# Side-chain swaps at the interface between a nanobody and Cas2

The target was the CRISPR-associated endonuclease Cas2 from Gluconobacter, with the sequence: MTSWIVSYDLRNAEGSQDYQPLWDYLKAHGAHRVQKSLWFLASPLSAKDLTKMLQSLIHPKDRILVAELVTNSWWVNAMPGTNDWVKANPPSR

The starting binder was a 115-residue nanobody (VHH), with the sequence: QVQLVESGGGLVQAGGSLRLSCAASGFTSDPYITAWYRQAPGKEREWVAAIFRRFGSIKYADSVKGRFTISRDNAKNTVYLQMNSLKPEDTAVYYCYVFNRLAYWGQGTQVTVSA

Here is the predicted structure of the unmutated complex.
């Protein structure tokens, strides 16, 4: 299991039903929303494979970035529950 | 009640072929993702191939591209994995995976590729 940062820019409004598969995926896999367009997600997939999966749930021209969350990470005013999430899903390095 | 039942696993010599099947039942609509994963002993479960409902795309892990083919028969609610040119490294338990609001997993079928 690796802890990932997932960030996106979506062309359509986030409330659009066109993105329901993305929201369902993030919820079903225990993702935590840290900022408006940034989530933490634990997954056994590589960054490349996780990106392939997520990209196929959004518009082809939407932007998405997947990066590894490492211990040398810091945040201020993250959404409630972020520290608890990281404690439950600690970075591997 | 959603059920996924894999079949078609077995023992095969390197260079051989197998076709895995996953019969799905209990779904009311086409899932967002239909996929195969595999897990070798002592390793984490890895993705192999997927069909995405949105845009009808099919994607493969680099390690199986050109050798494996995922397909679906919508009339039978069954997804297949045709595995050709099998290698000992392909030895694993293969899991059917379906995502439709929730993630559903089959119980897995063993594939063993001998030298």
């Amino acid at each position: 299991m690796t802890s990932w940062i997932v960030s996106y820019d979506l062309r359509n409004a986030e409330g659009s039903q066109d993105y329901q598969p993305l929201w369902d995926y993030l919820k079903a896999h225990g993702a935590h929303r840290v900022q408006k367009s940034l989530w933490f997600l634990a997954s056994p997939l590589s960054a490349k494979d996780l990106t392939k999966m997520l990209q196929s749930l959004i518009h082809p021209k939407d932007r998405i970035l997947v990066a590894e969350l490492v211990t040398n990470s810091w945040w201020v005013n993250a959404m409630p529950g972020t520290n608890d999430w990281v404690k439950a899903n600690p970075p591997s390095r | 009640q959603v059920q996924l039942v894999e079949s078609g696993g077995g023992l095969v010599q390197a260079g051989g072929s197998l076709r895995l099947s996953c019969a799905a039942s209990g779904f009311t609509s086409d899932p967002y993702i239909t996929a195969w994963y595999r897990q070798a002993p002592g390793k984490e479960r890895e993705w192999v191939a997927a069909i995405f409902r949105r845009f009808g795309s099919i994607k493969y892990a680099d390690s199986v591209k050109g050798r494996f083919t995922i397909s679906r028969d919508n009339a039978k609610n069954t997804v297949y994995l045709q595995m050709n040119s099998l290698k000992p490294e392909d030895t694993a338990v293969y899991y059917c995976y379906v995502f439709n609001r929730l993630a559903y997993w089959g119980q897995g079928t063993q594939v063993t590729v001998s030298a």

The site was largely helical, taking in target residues from Pro21 to His29 and from Lys48 to Leu57, along with nearby loops. In the starting design, binder Ile33, Trp47, Phe52 and Phe99 covered a mostly nonpolar patch around target Tyr25, Met53 and Leu57, while polar contacts reached target Asp24, His29, Lys48 and Lys52. Numbering runs sequentially along each chain and follows no antibody scheme.

All structures were computed, and every statement about binding is a prediction from those models rather than a measurement. Each candidate carried one or two swaps in the best binder so far, called the reference, which was replaced only when predicted binding improved.

## CDR1 and the CDR2 loop

Carrying Tyr32 to Lys and Arg54 to Leu, the first candidate was predicted to bind worse than the starting design. In CDR1, Tyr32 had rested against target Pro21 and Asp24 and formed a hydrogen bond to the latter. In CDR2, Arg54 had hydrogen-bonded to the target backbone at Asp18 and Leu57. Lysine lacks the ring and a leucine side chain cannot donate hydrogen bonds, so either swap could have been responsible. The candidate could not be placed reliably on the target.

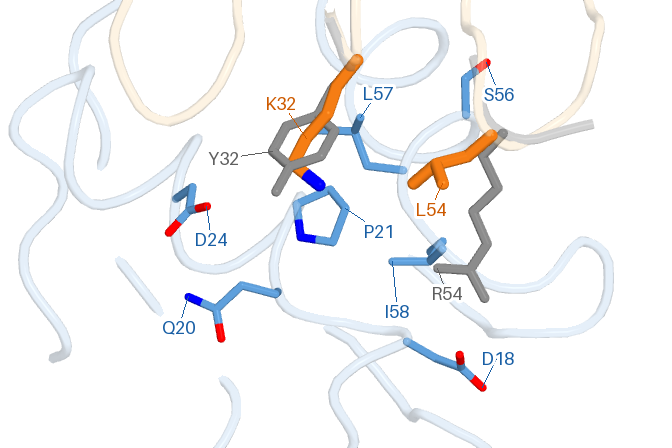
Tyr32 to Lys and Arg54 to Leu are overlaid on the earlier pose, with old side chains gray, new ones orange, and target Asp18, Pro21, Asp24 and Leu57 among the residues in blue. Throughout, dashed lines are the polar contacts of just the one model drawn; the text goes by what most predictions agree on, which may be fewer bonds.

Arg53 to Lys, applied to the starting design, yielded a binder of about the same predicted strength. Neither side chain held a steady contact with the target from this CDR2 position, and the positive charge was conserved. Neighboring Arg54 gained a hydrogen bond to target Gln17 without evident benefit, and the swap was not kept.

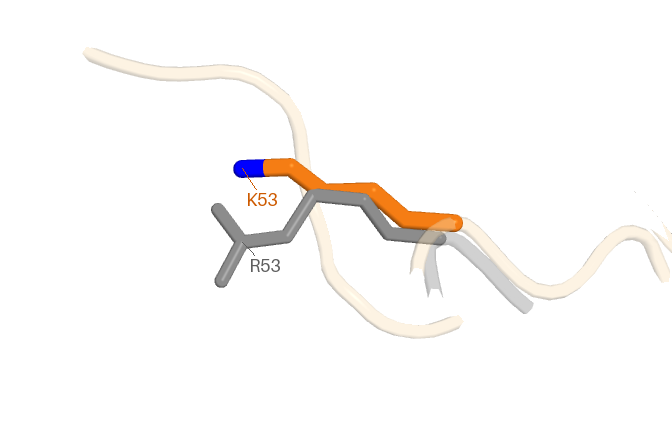
Arg53 to Lys is shown with no target residue near enough to draw.

## The CDR2 and CDR3 edges

Next to the reference, the candidate with Phe55 to Gln and Ala103 to Leu was predicted to bind better. In CDR3, Ala103 had only grazed target Ala28 and His29, whereas the longer leucine packed against both. In CDR2, glutamine gave up the contact that Phe55 had made with target Pro60 and found no steady replacement. Fuller nonpolar packing against the helix was a plausible source of the gain, although the swaps were not tested separately. Both were carried forward.

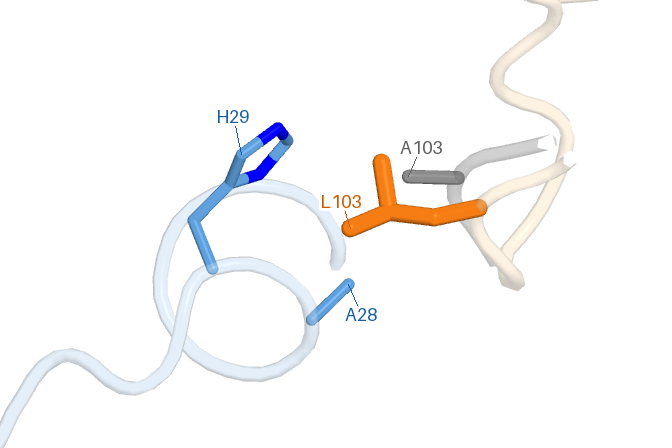
Ala103 to Leu is shown beside target Ala28 and His29.

The likely effect of Arg54 to Ser was that binding became neither stronger nor weaker. In the new reference, Arg54 formed a salt bridge with target Glu14, lay along target Leu57 to His59 and hydrogen-bonded to the backbone of target Ile58. Serine merely brushed target Ser56, while binder Ile33 gained packing on target Met53. The arginine's contacts therefore seemed to bring little net benefit, perhaps because ordering and desolvating a long, charged side chain is costly. The reference kept Arg54.

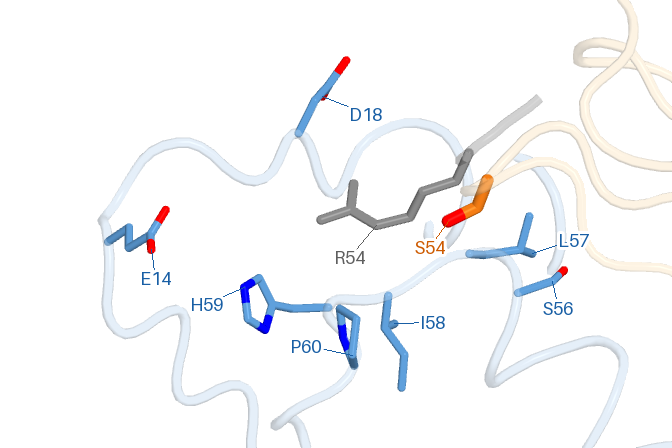
Arg54 to Ser is shown with target Glu14, Asp18 and Ser56 through Pro60.

The candidate combining Ala50 to Glu with Leu103 to Val was computed to bind far less tightly than the reference. Ala50, in CDR2, had sat just within reach of target Met53, and Leu103 had packed on target Ala28 and His29. No dependable pose emerged. Glutamate may have forced a charge against the nonpolar patch, or the shorter valine may have fallen short of the helix.

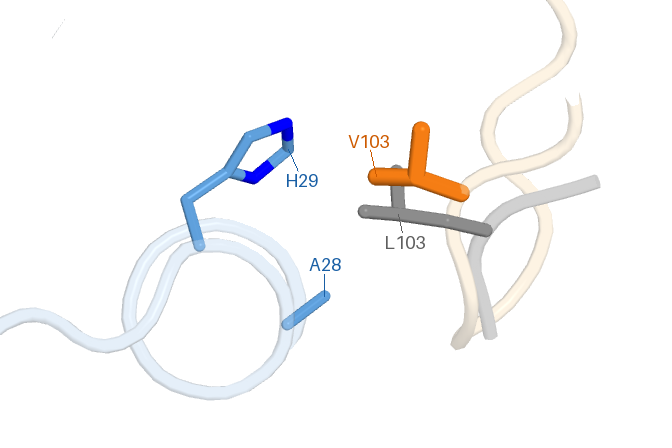
Leu103 to Val is shown beside target Ala28 and His29.

## CDR1 and CDR2 across the two helices

With Tyr32 to Arg and Phe52 to Tyr, the binder was predicted to bind far worse than the reference. Tyr32 had engaged target Pro21 and Asp24, while Phe52, in CDR2, had lain against target Met53 and Ser56. Arginine could in principle have paired with the aspartate, but modelling gave no trustworthy arrangement of the complex, and the loss could not be assigned to either swap.

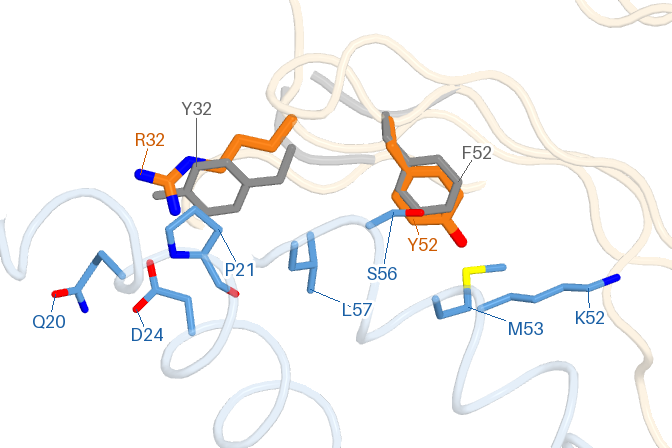
Tyr32 to Arg and Phe52 to Tyr are overlaid on the earlier pose near target Pro21, Asp24, Met53 and Ser56.

Tyr32 to Phe and Phe52 to Tyr, applied together, yielded a far looser predicted binder. Both rings survived, but position 32 lost the hydroxyl suited to bonding with target Asp24, and position 52 acquired one near target Met53. The pose was again uncertain. Tyrosine at 52 was common to this candidate and the previous one, suggesting that a polar tip fitted poorly there, although Tyr32 had also changed each time.

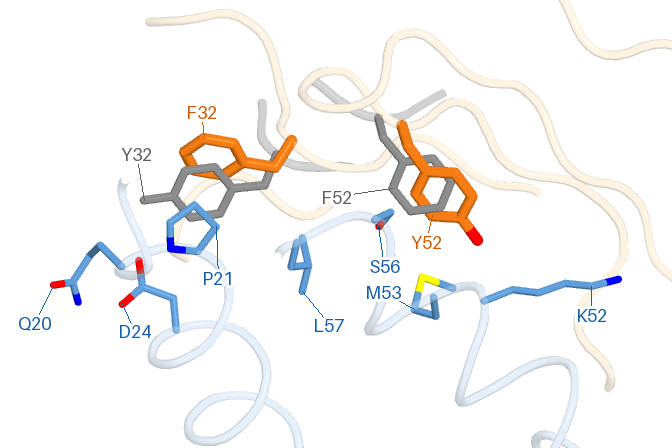
Tyr32 to Phe and Phe52 to Tyr are shown with target Pro21, Asp24, Met53 and Ser56.

Compared with the reference, the Arg54 to Pro candidate was expected to bind worse. Proline kept neither the salt bridge to target Glu14 nor the contacts along target Leu57 to His59. Serine had shed the same interactions without penalty, so their loss was an unlikely explanation. More probably, proline's constrained backbone and missing amide hydrogen disturbed the CDR2 loop.

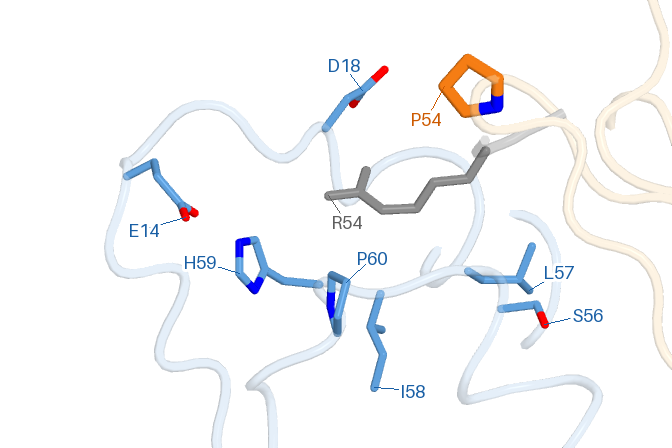
Arg54 to Pro is shown with target Glu14, Asp18 and Ser56 through Pro60.

The predicted effect of Phe52 to Trp was that binding became much weaker. Phenylalanine had fitted against target Met53 and Ser56, whereas the tryptophan candidate had no well-defined placement. This single swap showed that aromatic character was not sufficient, and suggested that the space was too small for a double ring.

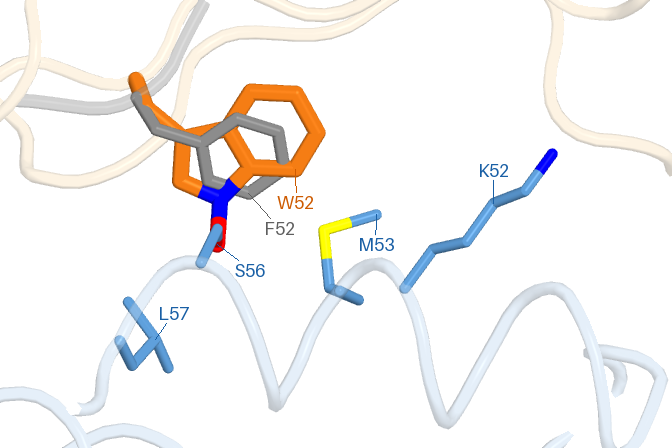
Phe52 to Trp is shown with target Lys52, Met53, Ser56 and Leu57.

## Around target Asp24, His29 and Met53

The Arg101 to Gly candidate was modelled as binding more tightly than the reference. Arg101, in CDR3, had packed against target Asp24 and formed a salt bridge with it, while glycine scarcely reached it. Binder Gln55 gained packing on target Ser56, but Arg54 lost its hold on target Ile58, and Leu103 no longer packed on target Ala28. These contacts did not explain the improvement, though glycine may have let the loop adopt a more comfortable conformation. The candidate became the reference.

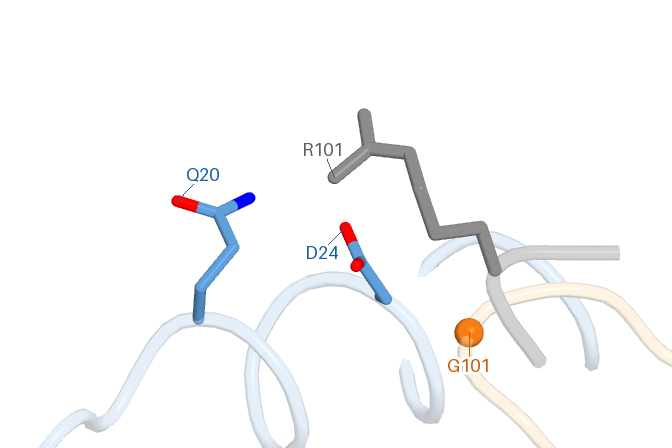
Arg101 to Gly is shown beside target Gln20 and Asp24.

Carrying Arg54 to Gly and Tyr97 to Phe, the binder was predicted to bind far worse than this reference. Arg54 by then only skimmed the target, whereas Tyr97, in CDR3, hydrogen-bonded to target His29. The new complex could not be modelled with confidence. Removal of the tyrosine hydroxyl was a reasonable suspect, but glycine might also have made CDR2 too flexible.

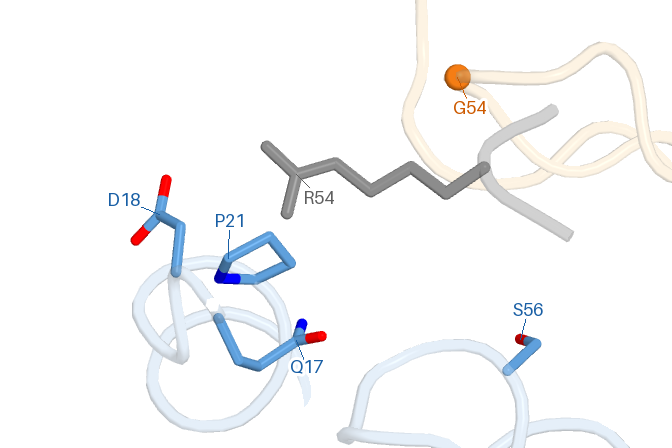
Arg54 to Gly is shown with target Gln17, Asp18, Pro21 and Ser56.

Phe52 to Met, applied alone, yielded a looser binder in the prediction. Methionine still packed on target Ser56 but no longer on target Met53, suggesting that a flexible chain could not cover the surface spanned by the flat ring. Elsewhere, binder Glu44 lost packing on target Pro44, as did binder Gln55 on target Ser56. New contacts from binder Tyr37 to target Leu45 and from Arg54 to the backbone of target Ile58 did not make up the difference.

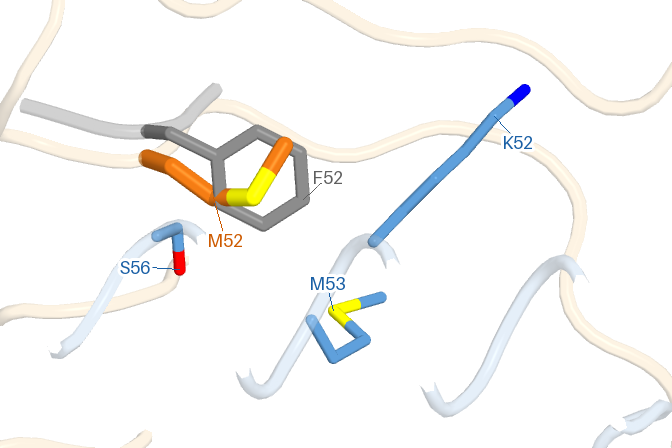
Phe52 to Met is shown with target Lys52, Met53 and Ser56.

Next to the reference, the candidate with Tyr32 to Lys and Tyr97 to Leu was computed to bind far worse. Tyr32 had been lying against target Pro21 and Leu57, nonpolar partners better suited to a ring than to a charged amine. Leucine, for its part, could not reproduce the hydrogen bond from Tyr97 to target His29. No reliable pose was found, and either loss could have mattered.

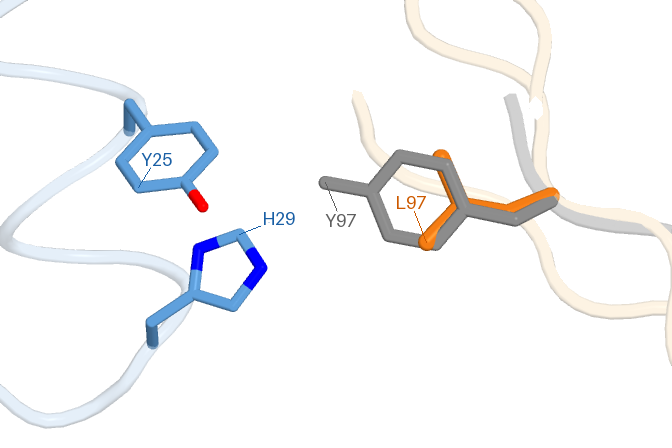
Tyr97 to Leu is overlaid on the earlier pose beside target Tyr25 and His29.

The expected effect of Leu103 to Trp was that binding became much weaker. Leucine had rested on target His29, and with tryptophan the binder had no convincing position on the target. Although enlarging this residue from alanine had been part of an earlier gain, the room beside the helix appeared to be limited.

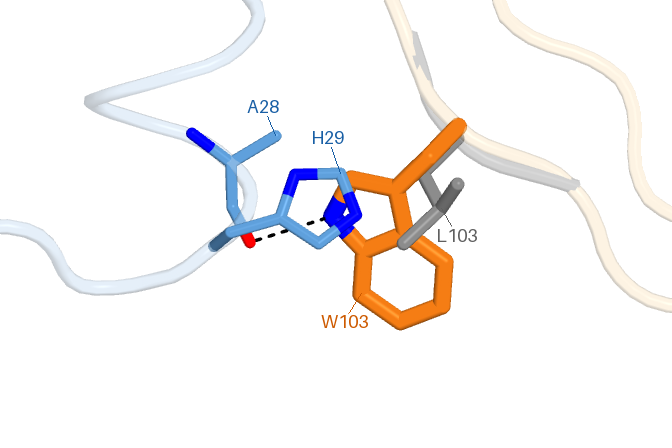
Leu103 to Trp is shown beside target Ala28 and His29.

## The CDR2 strand and turn, and the CDR3 edge

The candidate with Ala50 to Ile and Arg54 to Met was predicted to bind far less tightly than the reference. Ala50 had made no steady target contact and Arg54 only glancing ones, so lost contacts offered little explanation, and the new pose was unresolved. Both candidates that enlarged Ala50 fared very poorly, hinting that it needed to stay small, but each included a second swap.

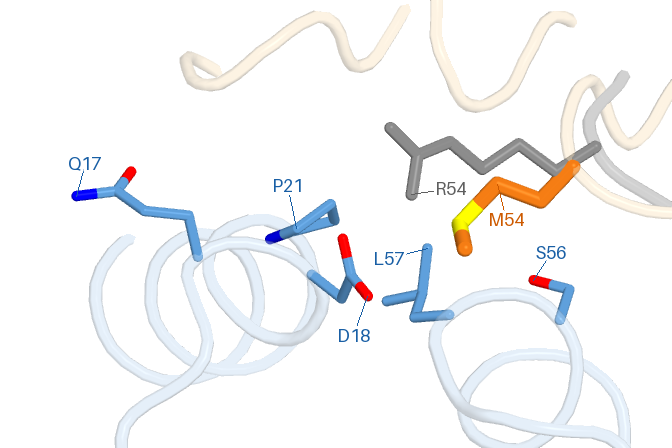
Arg54 to Met is shown with target Gln17, Asp18, Pro21, Ser56 and Leu57.

Carrying Gly56 to Asn, the binder was predicted to bind better than the reference. Neither residue at this CDR2 position touched the target steadily, but nearby Arg54 gained a salt bridge with target Asp18. The benefit was presumably indirect, with asparagine favoring a loop shape that presented its neighbors well. This swap was carried forward.

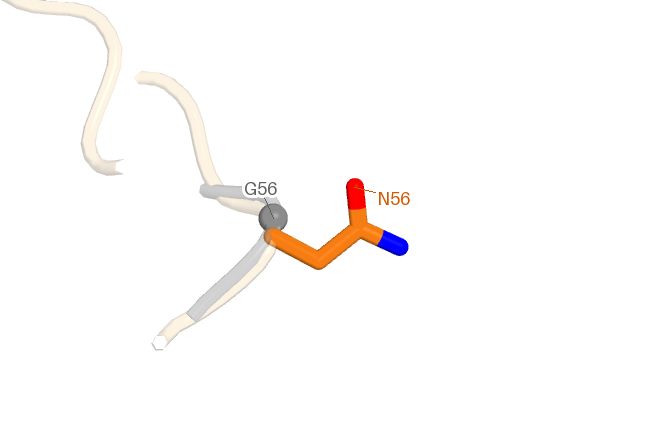
Gly56 to Asn is shown with no target residue close enough to appear.

Phe52 to Leu, applied to the new reference, yielded weaker predicted binding. Like methionine, leucine retained target Ser56 and lost target Met53. The packing of binder Glu44 on target Pro44 also disappeared, as did the salt bridge from Arg54 to target Asp18. Hydrophobicity alone thus seemed unable to replace the shape of the phenyl ring.

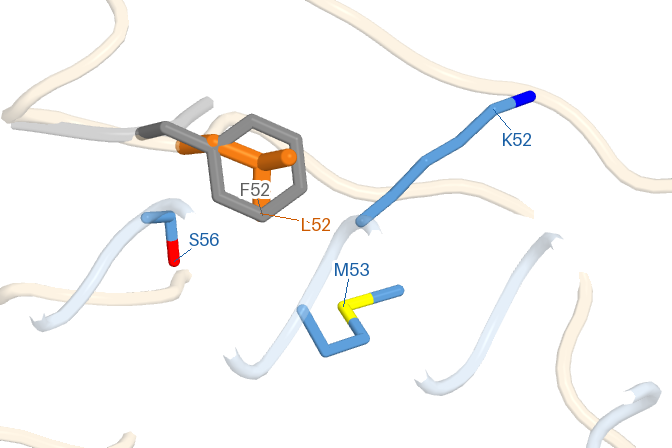
Phe52 to Leu is shown with target Lys52, Met53 and Ser56.

Set against the reference, the candidate with Gln55 to Phe and Leu103 to Lys was expected to bind worse. Binder Gln55 had come to hydrogen-bond to the backbone of target Gln55 and pack on target Ser56, and phenylalanine exchanged these contacts for its original one with target Pro60. Lysine still lay against target His29, but brought a charge to a position that had been nonpolar. Meanwhile, Tyr32 traded target Leu57 for target Asp24, Glu44 lost target Pro44, and Arg54 lost its salt bridge. Either swap could have driven the decline, and neither was kept.

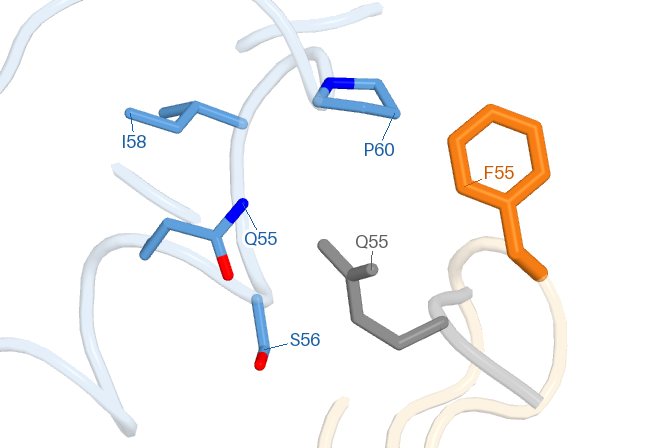
Binder Gln55 to Phe is shown with target Gln55, Ser56, Ile58 and Pro60.

## The interface as a whole

The best design combined Phe55 to Gln, Gly56 to Asn, Arg101 to Gly and Ala103 to Leu. It was predicted to bind far better than the starting nanobody, with a confidently modelled interface.

Its sequence was: QVQLVESGGGLVQAGGSLRLSCAASGFTSDPYITAWYRQAPGKEREWVAAIFRRQNSIKYADSVKGRFTISRDNAKNTVYLQMNSLKPEDTAVYYCYVFNGLLYWGQGTQVTVSA

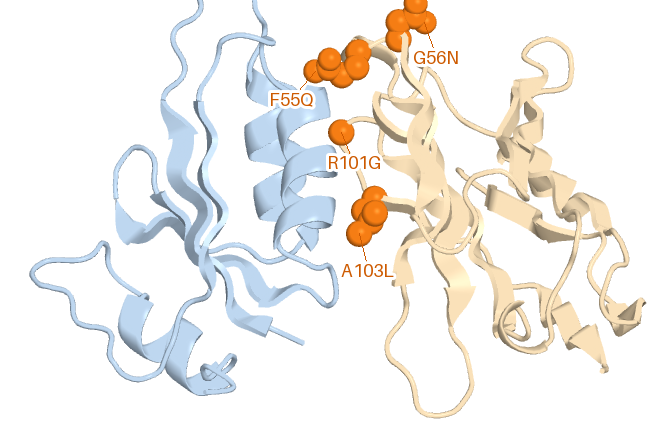
The final complex is shown with the target pale blue, the binder pale orange and the side chains that differ from the start as orange spheres.

The predictions favored keeping the nonpolar center, where binder Tyr32, Ile33, Trp47, Phe52 and Phe99 covered target Pro21, Tyr25, Met53 and Leu57. The evidence was clearest for phenylalanine at 52, which outperformed tryptophan, methionine and leucine in single swaps. Tyrosine also seemed preferable at 32, and at 97 where it hydrogen-bonded to target His29, although both were changed only in paired swaps. Ile33, Trp47 and Phe99 went untested, as did the framework contacts from Glu44 to target Met1 and Pro44 and from Asp62 to target Lys48.

Around that center, the predictions favored a medium-sized nonpolar residue at binder position 103 together with glutamine at 55, as well as asparagine at 56 and glycine at 101, even at the cost of a salt bridge. Position 54 accepted serine as readily as arginine when the two were compared. The models argued against proline at 54 and tryptophan at 52 or 103 and, less certainly, against a hydroxyl at 52, a charge at 103 or added bulk at 50.